# Editing a minibinder against a RiboL-PSP-HEPN domain protein

How does a small helical protein cover a surface that is partly oily and partly polar? This site on a RiboL-PSP-HEPN domain-containing protein from Hyphomicrobiales mixes leucines, alanines and valines with lysines and exposed loop backbone. Burying nonpolar groups generally pays, but polar groups stripped of water need new partners.

Target sequence: MVDLNLTYVDELINVRHVLHGGARGAPKKVEDGSREGASINRSCVVMMSALLQAYVQDVFKICAIQALPTLNTDAVWAAYWKQMKGWGNPSADNIKTLFLKIGVSDVFDGLSWRNCPNTTVRSRLNQLNHVRNSIAHGATVLRVNDADYALTLVKIKTFRNYAEQFADRFEQHALGI

Starting binder: MRRKSRRDRTREYLEAQEEILAEILEALENSGDDDSPEVRREVYAALEPRQRRAIRAFEEENR

In silico complex, binder last:
Amino acid sequence: MVDLNLTYVDELINVRHVLHGGARGAPKKVEDGSREGASINRSCVVMMSALLQAYVQDVFKICAIQALPTLNTDAVWAAYWKQMKGWGNPSADNIKTLFLKIGVSDVFDGLSWRNCPNTTVRSRLNQLNHVRNSIAHGATVLRVNDADYALTLVKIKTFRNYAEQFADRFEQHALGI
Amino acid sequence: MRRKSRRDRTREYLEAQEEILAEILEALENSGDDDSPEVRREVYAALEPRQRRAIRAFEEENR
């Protein structure tokens, strides 16, 4: 029911492909030593994080109204949401804390799918948002797990496919808890 | 002291919040101002401490 619209992310991925004539070779370096198209990859991460945040907020509203029916009044919802709007990036911990406020002790409990066990569901969210935070804070060299991290097109596609798979499953999982 | 199940504690938590929200709805209807800053502050003051305590309690339970 709640949709995650990845159309603009897919358009950016396509531009990245067209820029380099396909996915096979490394992109050209520009004058400052960075690779051509690096800003496209970074933009995809920022966009996916923002889209996931909005998606989770929409799912939360549905679950919150189910738990607290008086929230199904626009003015009451607006007052309620005002005190919660700073809930943070859609990391696993922040999402879990958000849903605790409506009495769901661990919204991720039991959530997994083919090739994505529960620990991976949580860690993929955390990694996406860690990389997003680094980009938003102006990092020129990205780091994950204390090592330099190359944000390649393959990694962008992996994050994109994860975001789609998460959005296909999270709403019904959260509603069933 | 009686031990309460997680389901009972969650139910009581949600019922307490719903009572607060019902009072807020009534206040909004009586004021005629759907976007009252005073009512929004009242919601925050009533809900936030309960939510913070519930989060801490759930985290302790899941240790």
């Amino acid at each position: 029911m709640v949709d995650l619209n990845l159309t603009y992310v897919d358009e950016l991925i396509n531009v990245r492909h067209v820029l380099h004539g396909g996915a096979r070779g490394a992109p050209k370096k520009v004058e400052d030593g960075s690779r051509e198209g690096a800003s496209i990859n970074r933009s995809c991460v920022v966009m996916m994080s923002a889209l996931l945040q909005a998606y989770v907020q929409d799912v939360f509203k549905i679950c919150a109204i189910q738990a607290l029916p008086t929230l199904n009044t626009d003015a009451v919802w607006a007052a309620y949401w005002k005190q919660m709007k700073g809930w943070g990036n859609p990391s696993a911990d922040n999402i879990k804390t958000l849903f605790l406020k409506i009495g769901v002790s661990d919204v991720f409990d039991g959530l997994s799918w083919r090739n994505c066990p529960n620990t991976t569901v949580r860690s993929r969210l955390n990694q996406l948002n860690h990389v997003r935070n680094s980009i938003a804070h102006g990092a020129t060299v990205l780091r994950v797990n204390d090592a330099d991290y190359a944000l390649t097109l393959v990694k962008i596609k992996t994050f994109r496919n994860y975001a789609e798979q998460f959005a296909d499953r999270f709403e019904q999982h959260a509603l069933g808890i | 002291m009686r031990r309460k199940s997680r389901r009972d504690r969650t139910r009581e938590y949600l019922e307490a919040q719903e009572e607060i929200l019902a009072e807020i709805l009534e206040a909004l209807e009586n004021s005629g101002d759907d976007d009252s800053p005073e009512v929004r502050r009242e919601v925050y003051a009533a809900l936030e401490p309960r939510q913070r305590r519930a989060i801490r309690a759930f985290e302790e339970e899941n240790r």

All structures and binding outcomes described here were computed, not measured. The binder has 63 residues, so any residue numbered higher belongs to the target.

In the starting model, the binder's first helix lay across the target loops containing Leu68 and Gly103, while its second ran past Ala79, Gln83 and Leu100. Each variant was made from, and compared with, the best design so far, called the reference.

## T10R/L28F

T10R/L28F left predicted binding about unchanged, and the starting design remained the reference. Arg10 kept threonine's contact with target Gly103 and added hydrogen bonds to the backbone of Ile102 and Gly103. Phe28 touched Ala75 and Ala79, where leucine had touched Ala75 and Val76. Losses elsewhere, including Gln17's hydrogen bond to the Lys101 backbone, may have offset the gains.

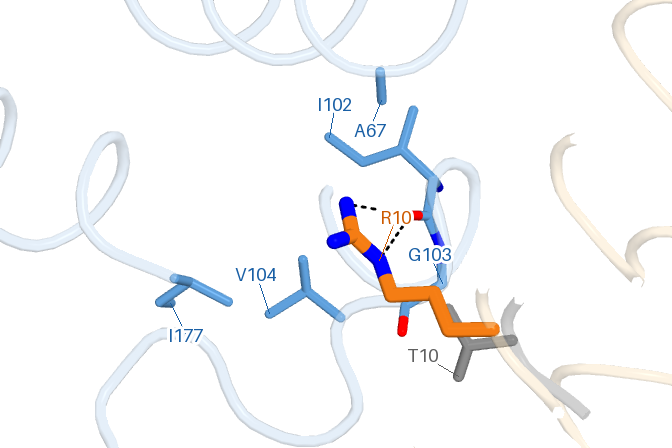
T10R near target Ile102 and Gly103, with the old side chain gray, the new one orange and target residues blue. Each close-up shows one of several predicted models, with close polar atoms joined by dashes; the text goes by what most predictions agree on, which may be fewer bonds.

## L21A/Q51G/A57E

L21A/Q51G/A57E was predicted to diminish binding sharply, and no reliable placement emerged. Leu21 had nestled among target Leu68, Thr70, Leu71 and Val76, a space alanine would probably underfill. Glycine removed Gln51's means of hydrogen bonding to Gln83 and tends to loosen helices. Ala57 had made no consistent contact.

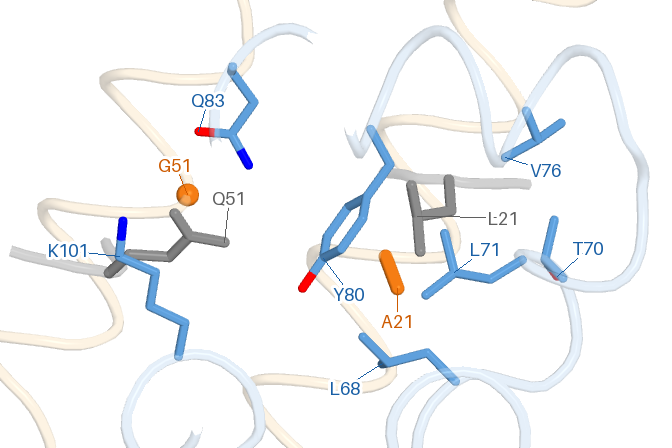
L21A and Q51G laid onto the reference pose, near target Leu68, Val76 and Gln83.

## T10R/Q17L/F58M

With T10R/Q17L/F58M, the modelled interface improved, and this variant became the reference. Arg10 again bonded to the target backbone at Ile102 and Gly103. Leu17 gave up glutamine's hydrogen bond but stayed against Leu68, plausibly a better nonpolar match. Met58 kept phenylalanine's partners, and binder Asp35 gained a salt bridge to Lys82. No single edit could be credited.

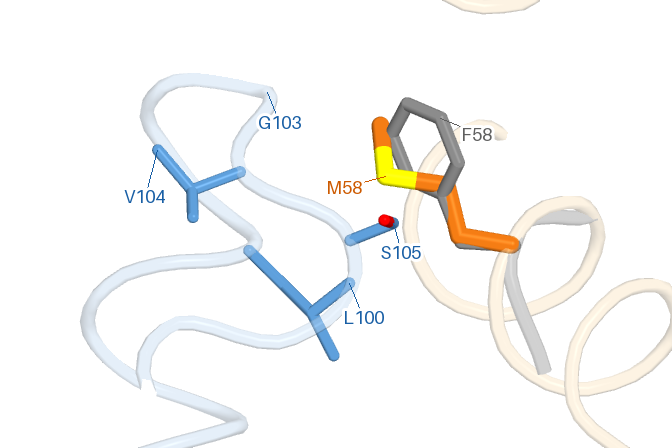
F58M beside target Leu100, Gly103 and Ser105.

## Y44E/L47F/P49R

The Y44E/L47F/P49R variant underperformed in silico. On the second helix, Glu44 retained tyrosine's contact with target Gln83 but lost Lys85, Phe47 met Tyr80 instead of Gln83, and Arg49 found no lasting partner. Binder Arg6 and Asn62 also lost hydrogen bonds to Ser105. Removing Tyr44's broad ring may have contributed.

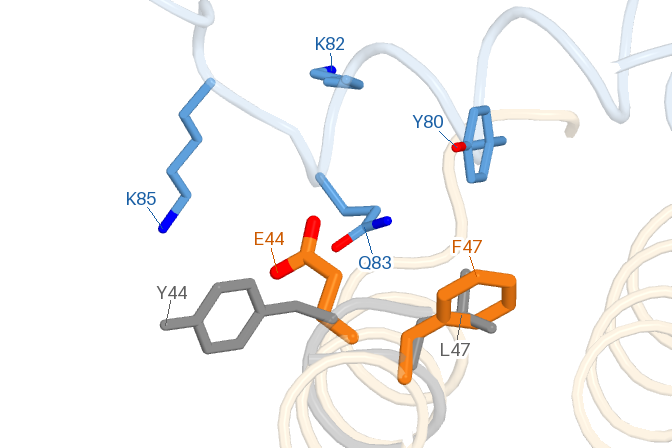
Y44E and L47F with target Tyr80, Lys82, Gln83 and Lys85.

## L14Y/A22S/I55L

L14Y/A22S/I55L was computed to be highly unfavorable, leaving the binder's position uncertain. Leu14 had fitted against target Ala67, Leu68 and Ile102, a nonpolar patch that may not accommodate tyrosine's bulk and hydroxyl. Ala22 had only grazed Thr70, but reshaping Ile55 against Leu100 and Lys101 could also have mattered.

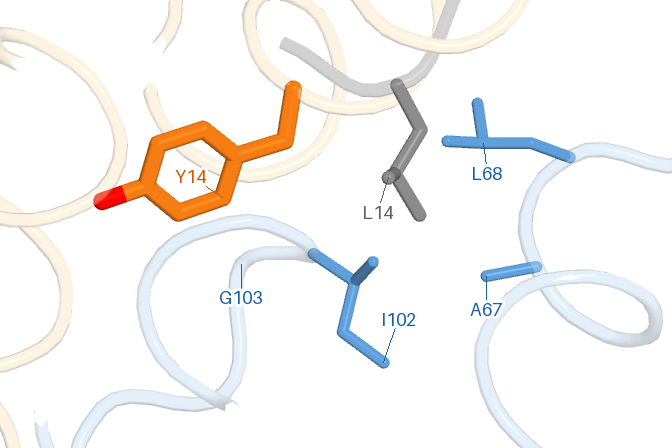
L14Y overlaid on the reference pose, beside target Ala67, Leu68 and Ile102.

## Q51R/M58L

Together, Q51R/M58L were predicted to destabilize the complex. Gln51 had lightly brushed target Lys101, whereas arginine pressed a positive charge close to it, probably causing repulsion. Leu58 reached Gly103 but not Leu100 or Ser105, suggesting that it spanned this patch less well than methionine or phenylalanine.

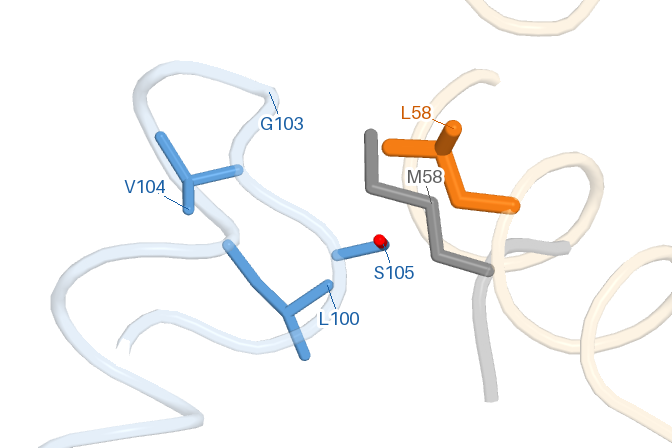
M58L alongside target Leu100, Gly103 and Ser105.

## R10M/Y13L

Predicted binding fell steeply with R10M/Y13L, and the model settled on no dependable arrangement. Arg10 and Tyr13 had hydrogen bonded to the target backbone from Lys101 to Gly103, with the tyrosine also lying across that stretch. Neither new side chain can donate a hydrogen bond, so backbone carbonyls may have been left without partners.

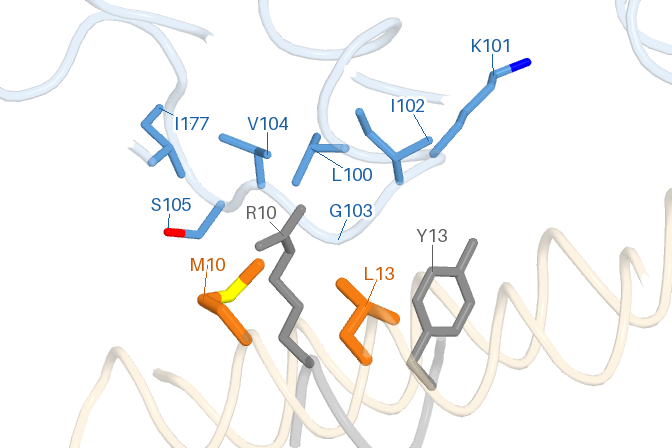
R10M and Y13L placed on the reference pose, near target Lys101, Ile102 and Gly103.

## A22G/R40A/E59Y

The modelled interface deteriorated with A22G/R40A/E59Y. Arg40 had rested against target Lys82, while the short Ala40 merely skimmed Ala79 and Gln83. Nearby binder residues Val43, Tyr44 and Leu47 also lost contacts, suggesting a looser second helix. Positions 22 and 59 stayed peripheral, although glycine may have weakened the first helix.

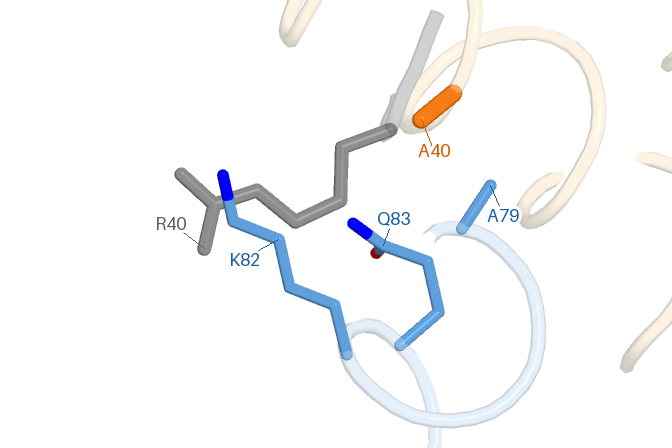
R40A opposite target Ala79, Lys82 and Gln83.

## E18Y/D35H

E18Y/D35H underperformed badly in silico and yielded no trustworthy complex. Glu18 had lain against target Leu68 while hydrogen bonding to both the backbone and side chain of Thr70, a job well suited to a forked carboxylate. Tyrosine probably could not copy that geometry. Histidine also removed the negative charge that had paired binder Asp35 with Lys82.

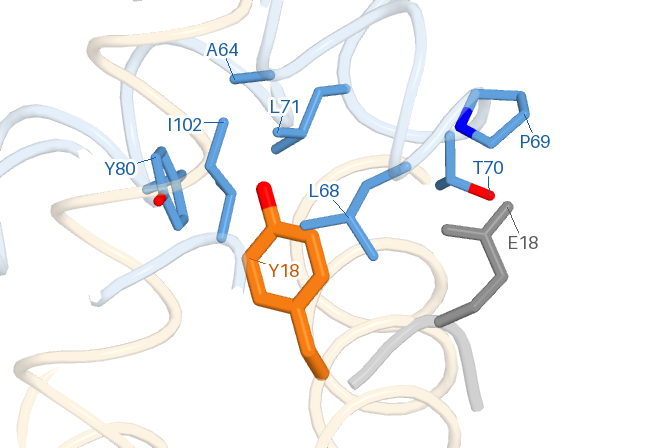
E18Y superimposed on the reference pose, by target Leu68, Pro69 and Thr70.

## L14D/Y44F/I55K

L14D/Y44F/I55K was predicted to destabilize the complex severely, and its contacts could not be assigned. Aspartate put a charge where Leu14 had met the target's nonpolar Leu68 and Ile102, likely at a high cost in lost hydration. Lys55 brought positive charge to a position facing Lys101. Y44F, which removed only a hydroxyl, was chemically the mildest edit.

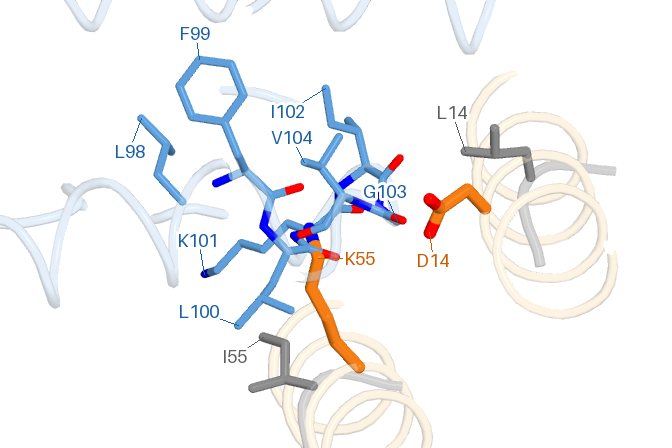
L14D and I55K laid onto the reference pose, near target Leu100, Lys101 and Ile102.

## R6Y/E18D/E48D

The combination R6Y/E18D/E48D was computed to be unfavorable. Asp18 preserved the hydrogen bonds to target Thr70 but no longer packed against it, perhaps because aspartate is a carbon shorter. Tyr6 exchanged arginine's bond to Ser105 for backbone bonds at Gly103 and Ser105, and position 48 remained marginal. Binder Asp35 also lost its salt bridge.

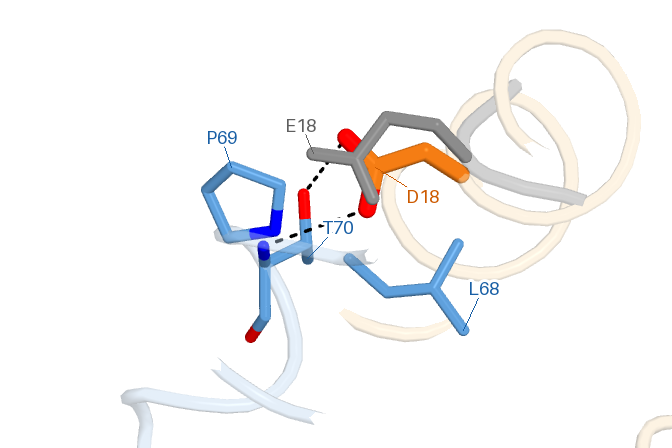
E18D next to target Leu68, Pro69 and Thr70.

## L28M/L47I/Q51L

L28M/L47I/Q51L greatly diminished predicted binding, with no clear docking geometry. Leu28 had covered target Ala75 and Val76, Leu47 had touched Gln83, and Gln51 had sat loosely near Gln83 and Lys101. Losing a polar group there, or adding a beta-branched residue to the helix, might be costly, but the old contacts did not explain so large a drop.

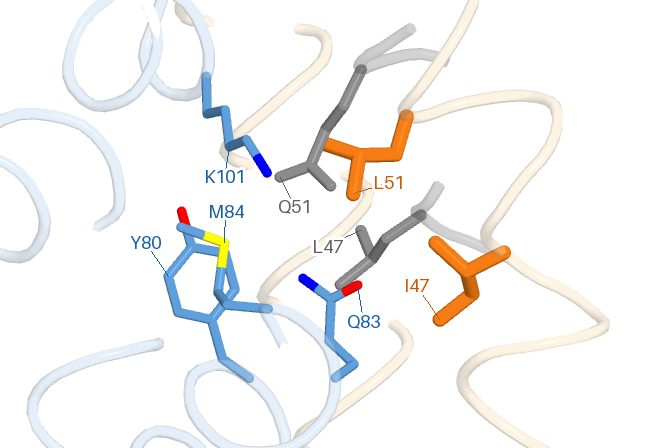
Q51L and L47I overlaid on the reference pose, with target Tyr80, Gln83 and Lys101.

## E18W/L25T/E59F

For E18W/L25T/E59F, the computed result was strongly unfavorable, and the binder could not be placed reliably. Tryptophan removed the Glu18 carboxylate that had held target Thr70. Threonine shortened Leu25, which had spanned Thr70, Thr73 and Val76, so both edits probably undermined the same region. Glu59 had made only glancing contact.

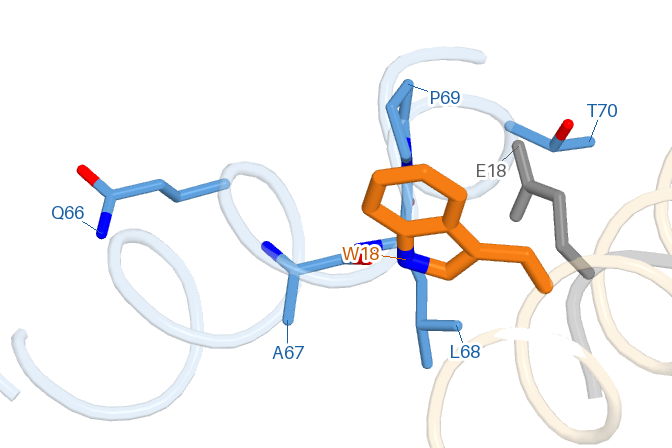
E18W set on the reference pose, near target Leu68, Pro69 and Thr70.

## Y13L/E18I

Y13L/E18I underperformed by a wide margin in silico, giving no convincing bound structure. The edits removed the groups through which Tyr13 had bonded to the target's Lys101 backbone and Glu18 to Thr70. Nonpolar bulk apparently could not replace this polar pair, though their separate contributions remained unresolved.

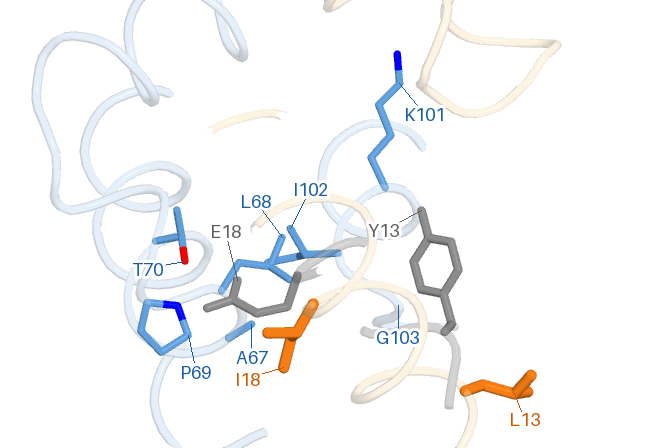
Y13L and E18I mapped onto the reference pose, beside target Thr70 and Lys101.

## Q51G/I55L/M58F

Q51G/I55L/M58F was predicted to diminish binding. Gly51 lost glutamine's light contacts, Leu55 kept target Lys101 but released Leu100, and Phe58 covered Leu100 and Gly103 without methionine's reach to Ser105. Binder Val43 also lost its packing on Ala79 and Gln83, possibly because glycine made the second helix more flexible.

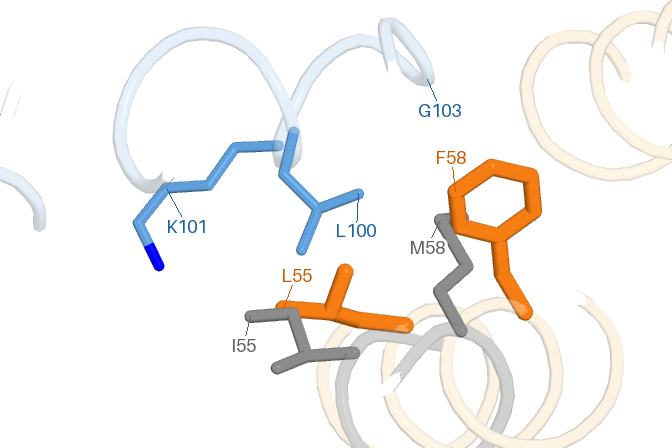
M58F and I55L near target Leu100, Lys101 and Gly103, with the old binder laid onto the new pose.

## A22Q/L47F/M58F

A22Q/L47F/M58F was predicted to boost binding, and all three edits were carried forward. Gln22 packed against target Thr70, which alanine had scarcely reached. Phe47 had no stable contact in place of leucine's with Gln83, and Phe58 kept Leu100 and Gly103. Elsewhere, binder Ile24 gained Ala79, while Arg40 and Tyr44 engaged Ala75. Both phenylalanine edits had appeared in unfavorable variants, so Gln22 or the combination may have been responsible.

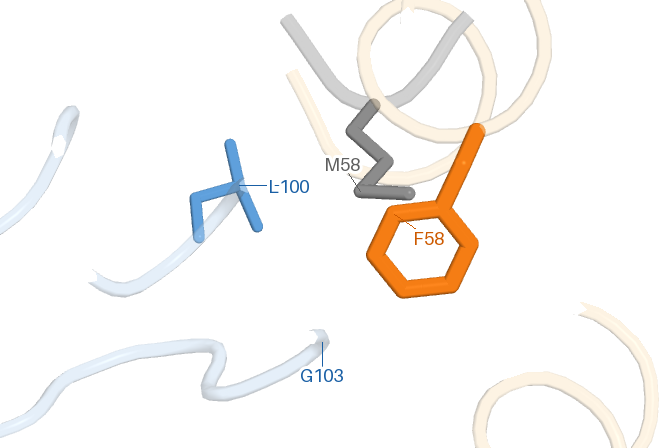
M58F beside target Leu100 and Gly103, with the old binder superimposed on the new pose.

## L28F/E61R

L28F/E61R outperformed the reference in silico and replaced it. Phe28 touched target Ala75, as leucine had, and position 61 still had no regular partner. Binder Ile24 gained Val76, Asp34 gained Ala75, and Tyr44 traded its Ala75 hydrogen bond for packing on Lys82. The larger ring may have adjusted the fit, but L28F had earlier been part of a neutral variant, and the cause remained unclear.

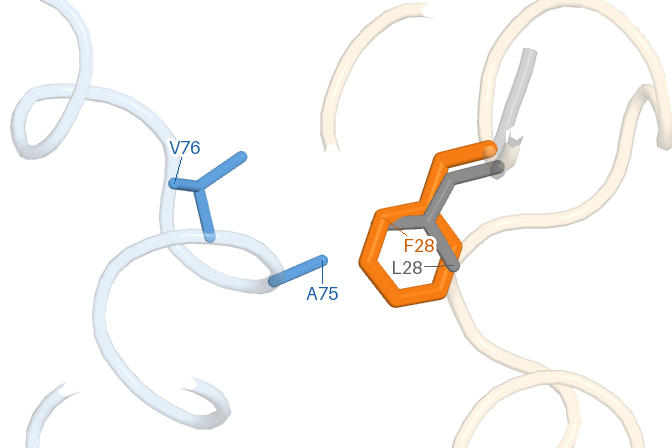
L28F by target Ala75 and Val76.

## L21I/Y44E

With L21I/Y44E, the modelled interface deteriorated markedly. Ile21 retained target Leu68, Thr70 and Leu71 but lost Val76 and Tyr80, plausibly because isoleucine branches closer to the backbone. Glu44 formed a salt bridge with Lys82 while surrendering tyrosine's contacts with Ala78 and Ala79. The new charge pair apparently could not repay the lost packing.

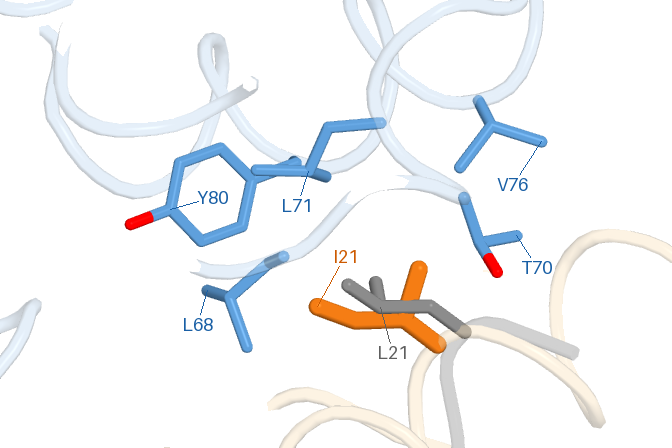
L21I among target Leu68, Thr70, Leu71, Val76 and Tyr80.

## E18D/L21I/Y44E

E18D/L21I/Y44E was predicted to destabilize the complex greatly. Asp18 only brushed target Leu68 and Thr70, without glutamate's hydrogen bonds. Ile21 again missed Val76 and Tyr80, and Glu44 lay against Lys82 and Gln83, away from the alanines. Reduced reach at neighboring positions probably loosened the first helix's hold.

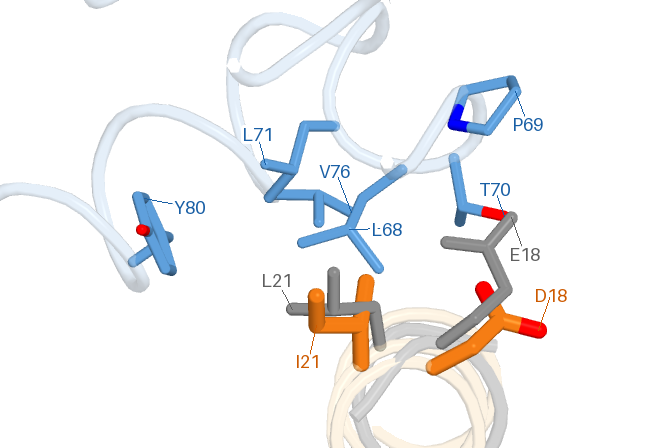
L21I and E18D with target Leu68, Thr70, Val76 and Tyr80.

## What this target wants from a binder

The best design was the reference established by L28F/E61R. It carried T10R/Q17L/A22Q/L28F/L47F/E61R, with position 58 back at phenylalanine. It far outperformed the start in silico, and its interface was predicted with confidence.

Final binder: MRRKSRRDRRREYLEALEEILQEILEAFENSGDDDSPEVRREVYAAFEPRQRRAIRAFEERNR

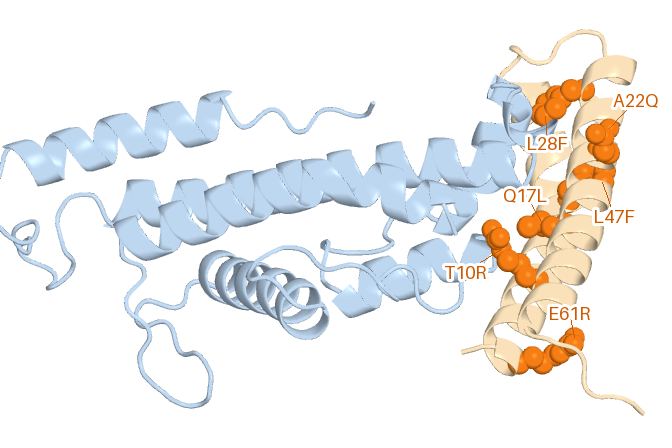
The final complex, with the target pale blue, the binder pale orange and side chains that differ from the start as orange spheres.

The predictions favor a first helix with a nonpolar stripe flanked by hydrogen bonding groups. Binder Leu14, Leu17, Leu21, Ile24 and Leu25 covered the target surface around Leu68 and Val76, with Phe28 extending to Ala75. Arg10 and Tyr13 supplied donors for the backbone from Lys101 to Gly103, while the long polar side chains of Glu18 and Gln22 engaged Thr70.

On the second helix, they favor a broad Tyr44 over target Ala78, Ala79 and Lys82, a neutral, polar Gln51 beside Gln83, and nonpolar Ile55 and Phe58 around Leu100 and Lys101. Binder Glu59 added a salt bridge to that lysine.

Because edits always came in groups, the cautions are inferences. The predictions argue against charge or extra bulk at binder position 14, smaller or beta-branched residues at 21, loss of hydrogen bonding or reach at 13 and 18, glutamate at 44, glycine within the helices, and positive charge facing target Lys101.